A glutamate on an edge of the target's surface carries its negative charge right beside a hydrophobic isoleucine, both on the same strand. That mixed patch belongs to a GntR-family transcriptional regulator from Vibrionaceae, and our binder is a nanobody. Every structure here is modelled, and every verdict on binding is a prediction drawn from those models, not a measurement.

Here is the target: MQDKITQIEETILPVHLFPKMNDTLVESSLQKLALSLGLEIDSYLTSYKAVSVSSEDAKILQCKRSTSAMNITNRGFLTSGEAFIVSDIIDINYQCTYHTKFNNESLQYRDQNDR

And here is the starting nanobody: EVQLQASGGGLVQAGGSLRLSCAASGRTSNRNPMAWFRQAPGKEREFVTAIAASAGFTSYTDSVKGRFTISRDNAKNTVYLEMNSLKPEDTAVYYCATRLRRPGLVLLTVDDMDYWGQGTQVTVSS

Co-folded model of the target and the binder:
Amino acid sequence: MQDKITQIEETILPVHLFPKMNDTLVESSLQKLALSLGLEIDSYLTSYKAVSVSSEDAKILQCKRSTSAMNITNRGFLTSGEAFIVSDIIDINYQCTYHTKFNNESLQYRDQNDR
Amino acid sequence: EVQLQASGGGLVQAGGSLRLSCAASGRTSNRNPMAWFRQAPGKEREFVTAIAASAGFTSYTDSVKGRFTISRDNAKNTVYLEMNSLKPEDTAVYYCATRLRRPGLVLLTVDDMDYWGQGTQVTVSS
């Protein structure tokens, strides 16, 4: 019995920044790879958007068309301002739970929980 | 069942401008990356530029940065390539291409593309 796919993730790598790229790097940290190639990372921009699953994506996800999903886009930028990586995710089972203790001295960023 | 129609090529003097269009029909959306490739006589087809509109991403090969601009009109399902400051080495047949949505890496190589348009000739005279 195969597990049901709950997300579609595409990761775009500009080949001129990754000249020796091959398929063996899917599970490794692409951030570590970029650093090893001497790329100077500046920042990431992550966007979250509620969307409805398109007809095309519904076939891939084996779900009803217009199922509610989260579109998560993460863009990594070099100090030059060039985007060096973009991941684009459609996730029909996204949830994020934070546990944050209150304290008087700081505000803390919440982390996305793993599933 | 995706058809791509490229147009807008022609003959232009060095320093001139051209605008290529690639109209897509069939099952594509702003989530399908669209790319332009070119092939000069006697050379292999090479990547020029791509747009992944849903991700807010564009990419350009180094030789065209600052001179070429890719854009997409999602309502018309059409991708444009504005080519400025054209040089004789830009002379080639230009092809638009797209790939089907599938999980994994998008490398924007010739082998990564699933559908190709007919080429449109761009000739830049000195």

Numbering runs sequentially along each chain, not by an antibody scheme. The binder's CDR3 lies along the target's strand from Glu9 to Leu13, while CDR1 and CDR2 reach toward Asp88 and Val86. We compare each mutant with the reference, the best design so far.

We begin with leucine in place of Arg31, in CDR1: likely on par with the reference. Arginine forms a salt bridge with the target's Asp88 and a hydrogen bond with Asn71. Leucine instead rests against Glu10, Ile12 and Asp88, and the binder's Ser54 loses its bond to Asp88. New packing may offset the lost polar contacts. We keep arginine.

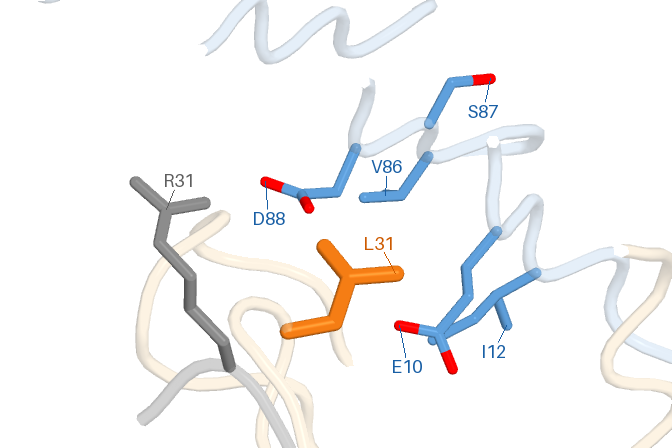
Leucine (orange) in place of Arg31 (gray, overlaid on the new pose), near the target's Glu10, Ile12 and Asp88 (blue). Dashes in these pictures mark polar contacts in a single prediction; the description keeps to bonds found in a majority of the models.

With tyrosine in place of Gly104, in CDR3, the predicted grip is looser. Glycine pairs its backbone with the target's Glu9 and Thr11. Tyrosine only grazes Glu9, the pose shifts, and the binder's Arg102 loses its backbone bond to Glu10. The ring seems not to fit, and glycine stays.

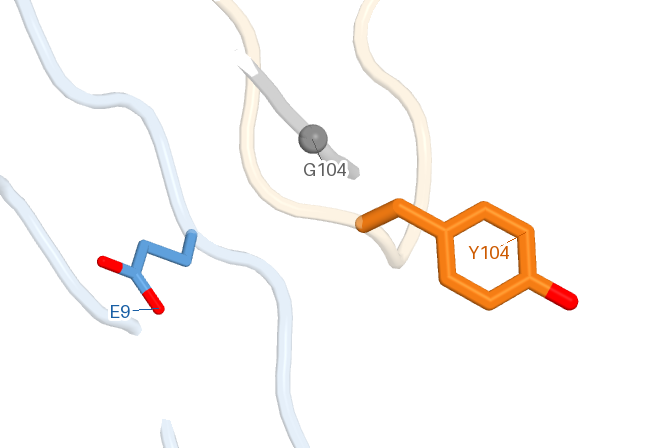
Tyrosine in place of Gly104, beside the target's Glu9.

For alanine in place of Gly104, computed binding is lower. The same backbone bonds disappear, leaving only faint contact with the strand. Since even a methyl group does this, the pairing probably needs glycine's small size or its backbone freedom.

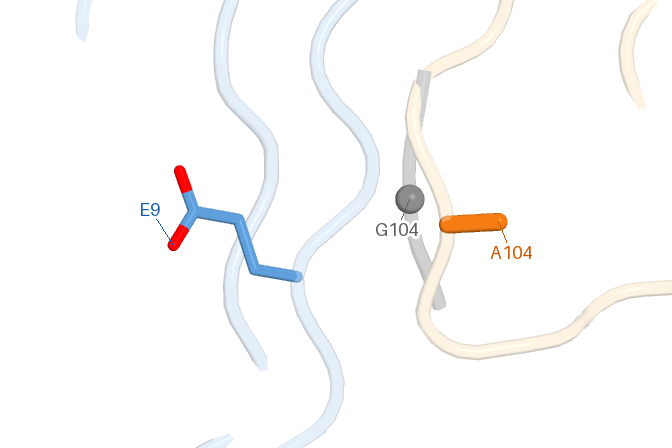
Alanine in place of Gly104, beside the target's Glu9.

With valine in place of Ala55, in CDR2, we expect a superior binder. Alanine hardly reaches the target's Thr73, Arg75 and Val86, whereas valine settles against Thr73 and Arg75. Its branched side chain plausibly fills spare room, and this mutant becomes the reference.

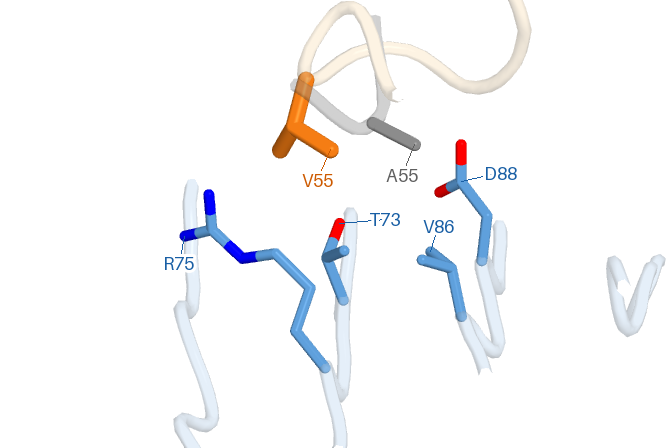
Valine in place of Ala55, among the target's Thr73, Arg75, Val86 and Asp88.

Next comes arginine in place of Leu107, in CDR3: likely a better binder. Leucine leans on the target's Met21. Arginine hydrogen-bonds to the backbone of Leu13 and Phe18, and pairs its own backbone with Val15. The binder's Phe47 and Ser59 also engage His16, although Lys65 loses its bond there. A long side chain tipped with hydrogen-bond donors appears to suit this loop, and we carry it forward.

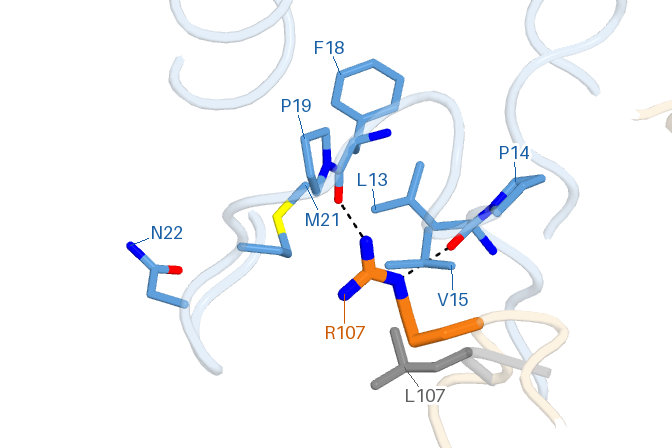
Arginine in place of Leu107, near the target's Leu13, Val15, Phe18 and Met21.

With histidine in place of Asn32, in CDR1, and serine in place of Pro103, in CDR3, the modelled grip is tighter. Asparagine has no lasting contact, while histidine hydrogen-bonds to the target's Glu56. Serine trades proline's contact with Ile8 for a bond to the Glu9 backbone. Either could be responsible, and both enter the reference.

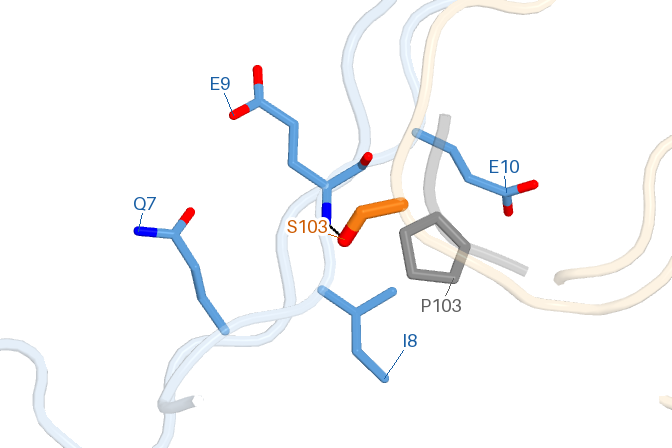
Serine in place of Pro103, along the target's Gln7 to Glu10.

For arginine in place of Ser103 plus isoleucine in place of Thr109, both in CDR3, predicted binding is far lower. In the reference, serine bonds to the target's Glu9 backbone and threonine touches Val15. The mutant cannot be placed reliably on the target, so we have no new contacts to explain the drop. We discard both substitutions.

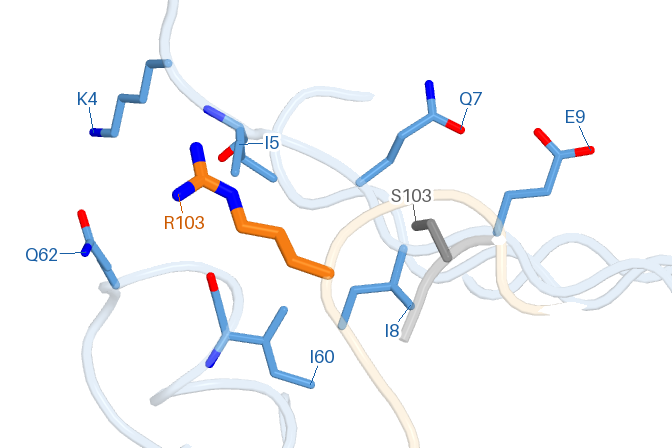
Arginine in place of Ser103, overlaid on the earlier pose near the target's Ile8, Glu9 and Ile60.

With serine in place of Gly56, in CDR2, we expect an equivalent binder. Glycine makes no consistent contact, and serine merely brushes the target's Arg75. The position seems peripheral, and the reference stands.

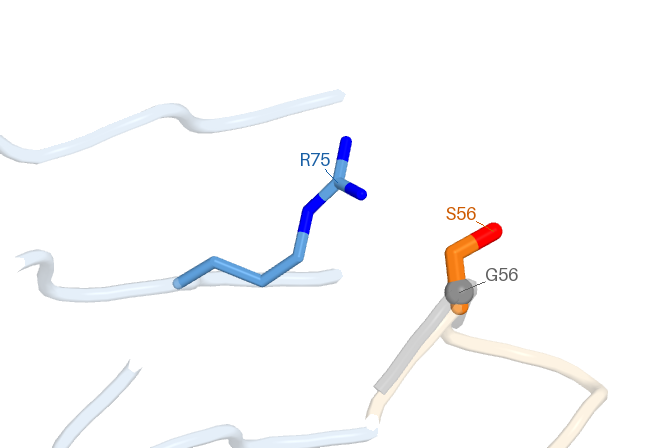
Serine in place of Gly56, near the target's Arg75.

Now leucine in place of Arg107, a reversion: likely a poorer binder. Leucine still touches the target's Leu13, but the bonds to the Leu13, Val15 and Phe18 backbone vanish, as does the bond from the binder's Ser59 to His16. Hydrophobic contact alone apparently falls short, so arginine stays.

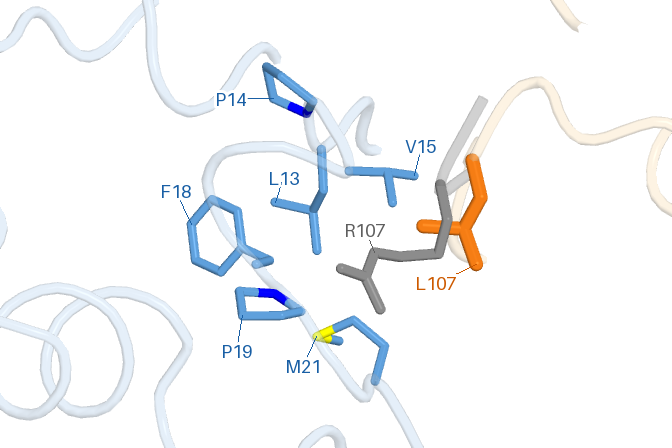
Leucine in place of Arg107, near the target's Leu13, Val15 and Phe18.

With glutamate in place of Ser59, in CDR2, and isoleucine in place of Leu100, in CDR3, the computed grip is looser. Glutamate keeps serine's bond to the target's His16 and adds bonds to the Val15 and His16 backbone. Isoleucine loses leucine's faint touch on Glu10. Elsewhere, the binder's Val55, Phe57 and Lys65 lose contacts with Arg75, Ala83 and Glu82, respectively. Those losses may outweigh the local gains, but we cannot blame either substitution alone. Neither is kept.

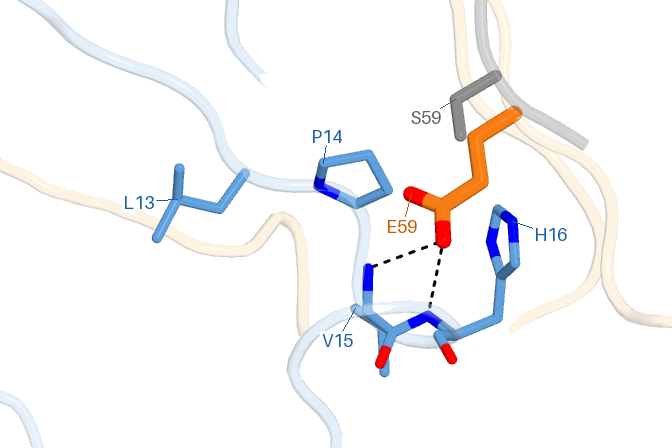
Glutamate in place of Ser59, beside the target's Pro14, Val15 and His16.

For methionine in place of Arg101, in CDR3, predicted binding is lower. Arginine makes salt bridges with the target's Glu10 and Asp57, while neutral methionine simply lies against Ile8 and Glu10. The binder's Arg31 picks up Asp57, but this acidic patch seems to favor a positive charge at 101, and we retain it.

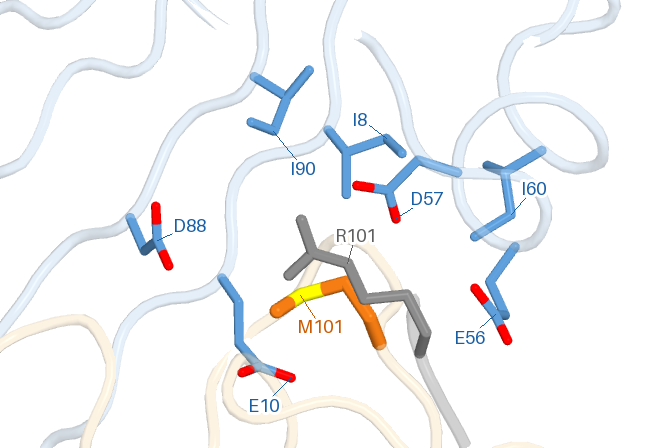
Methionine in place of Arg101, near the target's Ile8, Glu10 and Asp57.

With tyrosine in place of Ser54, in CDR2, we expect an equivalent binder. Serine now only skims the target's Asp88. Tyrosine rests against it and hydrogen-bonds to Glu10. The contacts don't explain why this brings no gain, and serine remains.

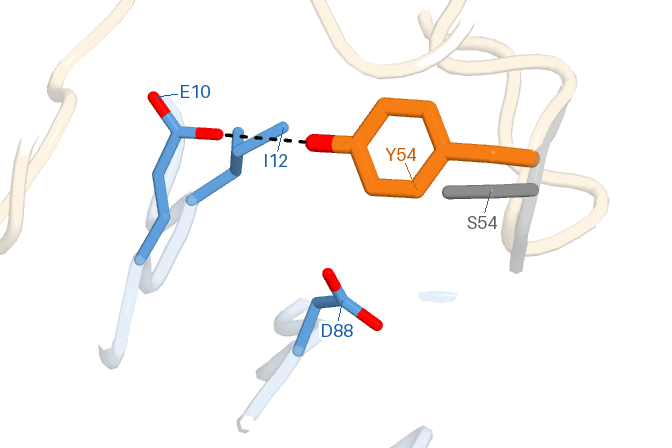
Tyrosine in place of Ser54, near the target's Glu10, Ile12 and Asp88.

Then isoleucine in place of Pro33, in CDR1: likely level with the reference. Proline's slight touch on the target's Ile12 becomes firmer packing. Other binder residues already cover Ile12, which may leave little to gain. We keep proline.

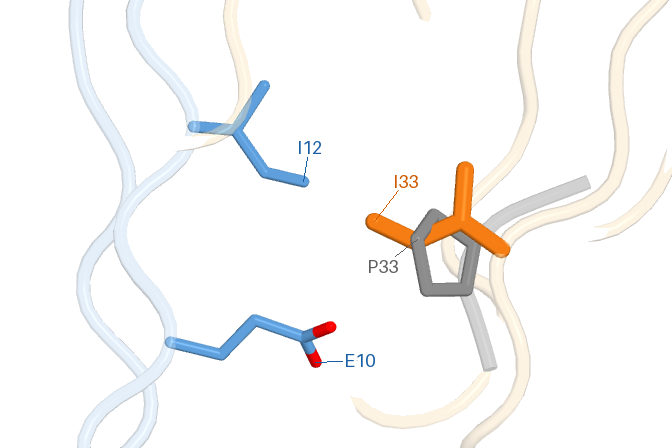
Isoleucine in place of Pro33, near the target's Glu10 and Ile12.

With alanine in place of Phe57, in CDR2, the predicted grip is far looser. The ring sits against the target's Ile12, Ala83 and Val86, whereas alanine meets only Arg75 and Val86. The binder's Val55 and Ser59 lose contacts too. Phenylalanine probably anchors CDR2 on this hydrophobic patch, and it stays.

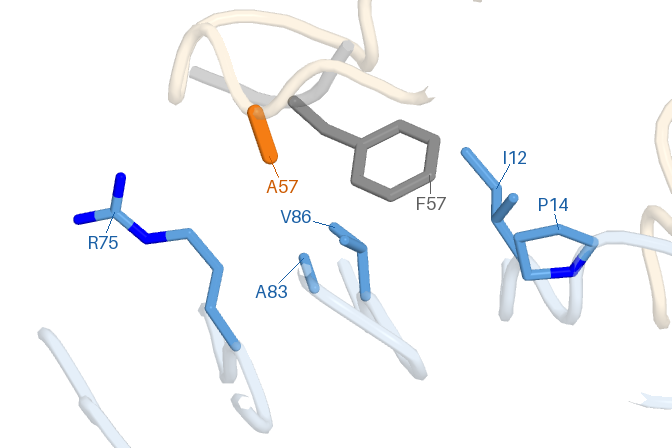
Alanine in place of Phe57, among the target's Ile12, Arg75, Ala83 and Val86.

For isoleucine in place of Leu105 plus threonine in place of Arg107, both in CDR3, modelled binding is lower. Isoleucine preserves leucine's contacts with the target's Thr11 and Leu13, but short threonine loses arginine's hydrogen bonds and scarcely reaches the loop. That points toward position 107, though this pair cannot prove it. We keep neither.

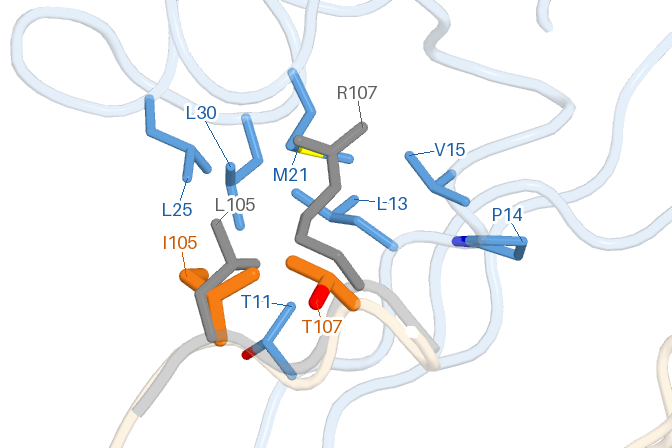
Isoleucine in place of Leu105 and threonine in place of Arg107, near the target's Thr11, Leu13 and Val15.

With isoleucine in place of Leu108 and alanine in place of Thr109, both in CDR3, we expect a far inferior binder. Isoleucine keeps leucine's contact with the target's Ile12 but loses Pro14, and alanine retains little of threonine's contact with Val15. The binder's Arg107 and Ser59 lose bonds to Leu13 and His16, respectively. Together, the substitutions may unseat this end of CDR3, and both are dropped.

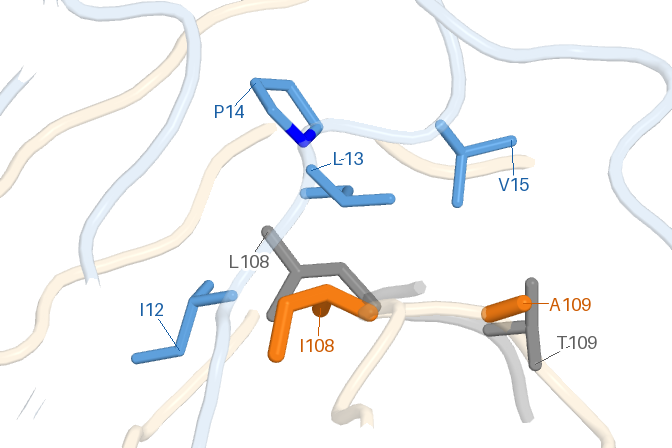
Isoleucine in place of Leu108 and alanine in place of Thr109, along the target's Ile12 to Val15.

Now lysine in place of Arg107: likely a poorer binder. Lysine touches the target's Met21 and finds a salt bridge with Asp23, yet loses the bonds to the Leu13, Val15 and Phe18 backbone. Charge alone seems insufficient. Arginine's broad guanidinium group probably matters, and we keep it.

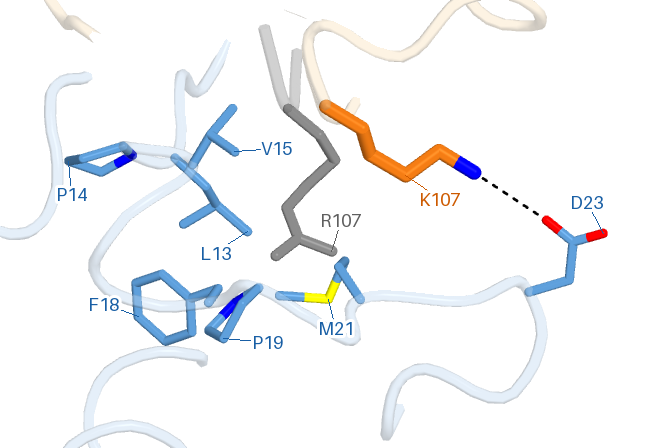
Lysine in place of Arg107, near the target's Phe18, Met21 and Asp23.

The best design overall therefore carries His32, Val55, Ser103 and Arg107. It is predicted to bind far better than the starting nanobody, with moderate confidence in the modelled interface.

Here is its sequence: EVQLQASGGGLVQAGGSLRLSCAASGRTSNRHPMAWFRQAPGKEREFVTAIAASVGFTSYTDSVKGRFTISRDNAKNTVYLEMNSLKPEDTAVYYCATRLRRSGLVRLTVDDMDYWGQGTQVTVSS

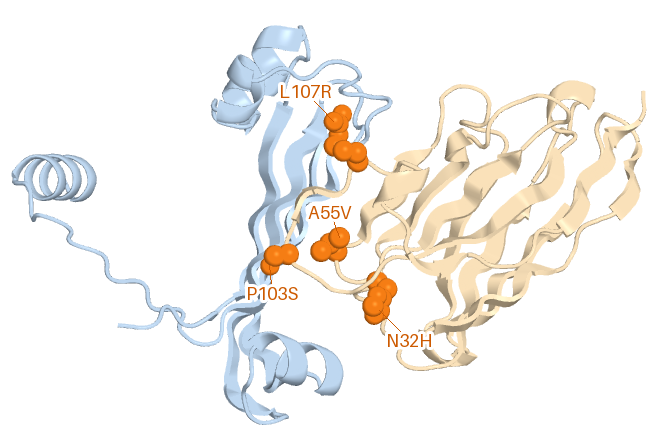
The final complex, with the target pale blue, the binder pale orange and the changed side chains as orange spheres.

So what does this target want? The predictions favor a CDR3 that pairs backbone to backbone with the target's Glu9 to Val15, with glycine at binder position 104 and arginine at 107 to bond with the loop backbone. They favor Arg101 against the target's acidic Glu10 and Asp57, the Phe57 ring on its Ile12, Ala83 and Val86, and Val55 filling the space by its Thr73. The binder's polar His32 and Ser103 are supported as a pair, and so are Leu108 and Thr109.

They argue against adding a side chain at 104, stripping the ring from 57, neutralizing 101, or settling for leucine or lysine at 107. Positions 31, 33, 54 and 56 tolerate the substitutions tried, but extra contacts there bring no predicted gain.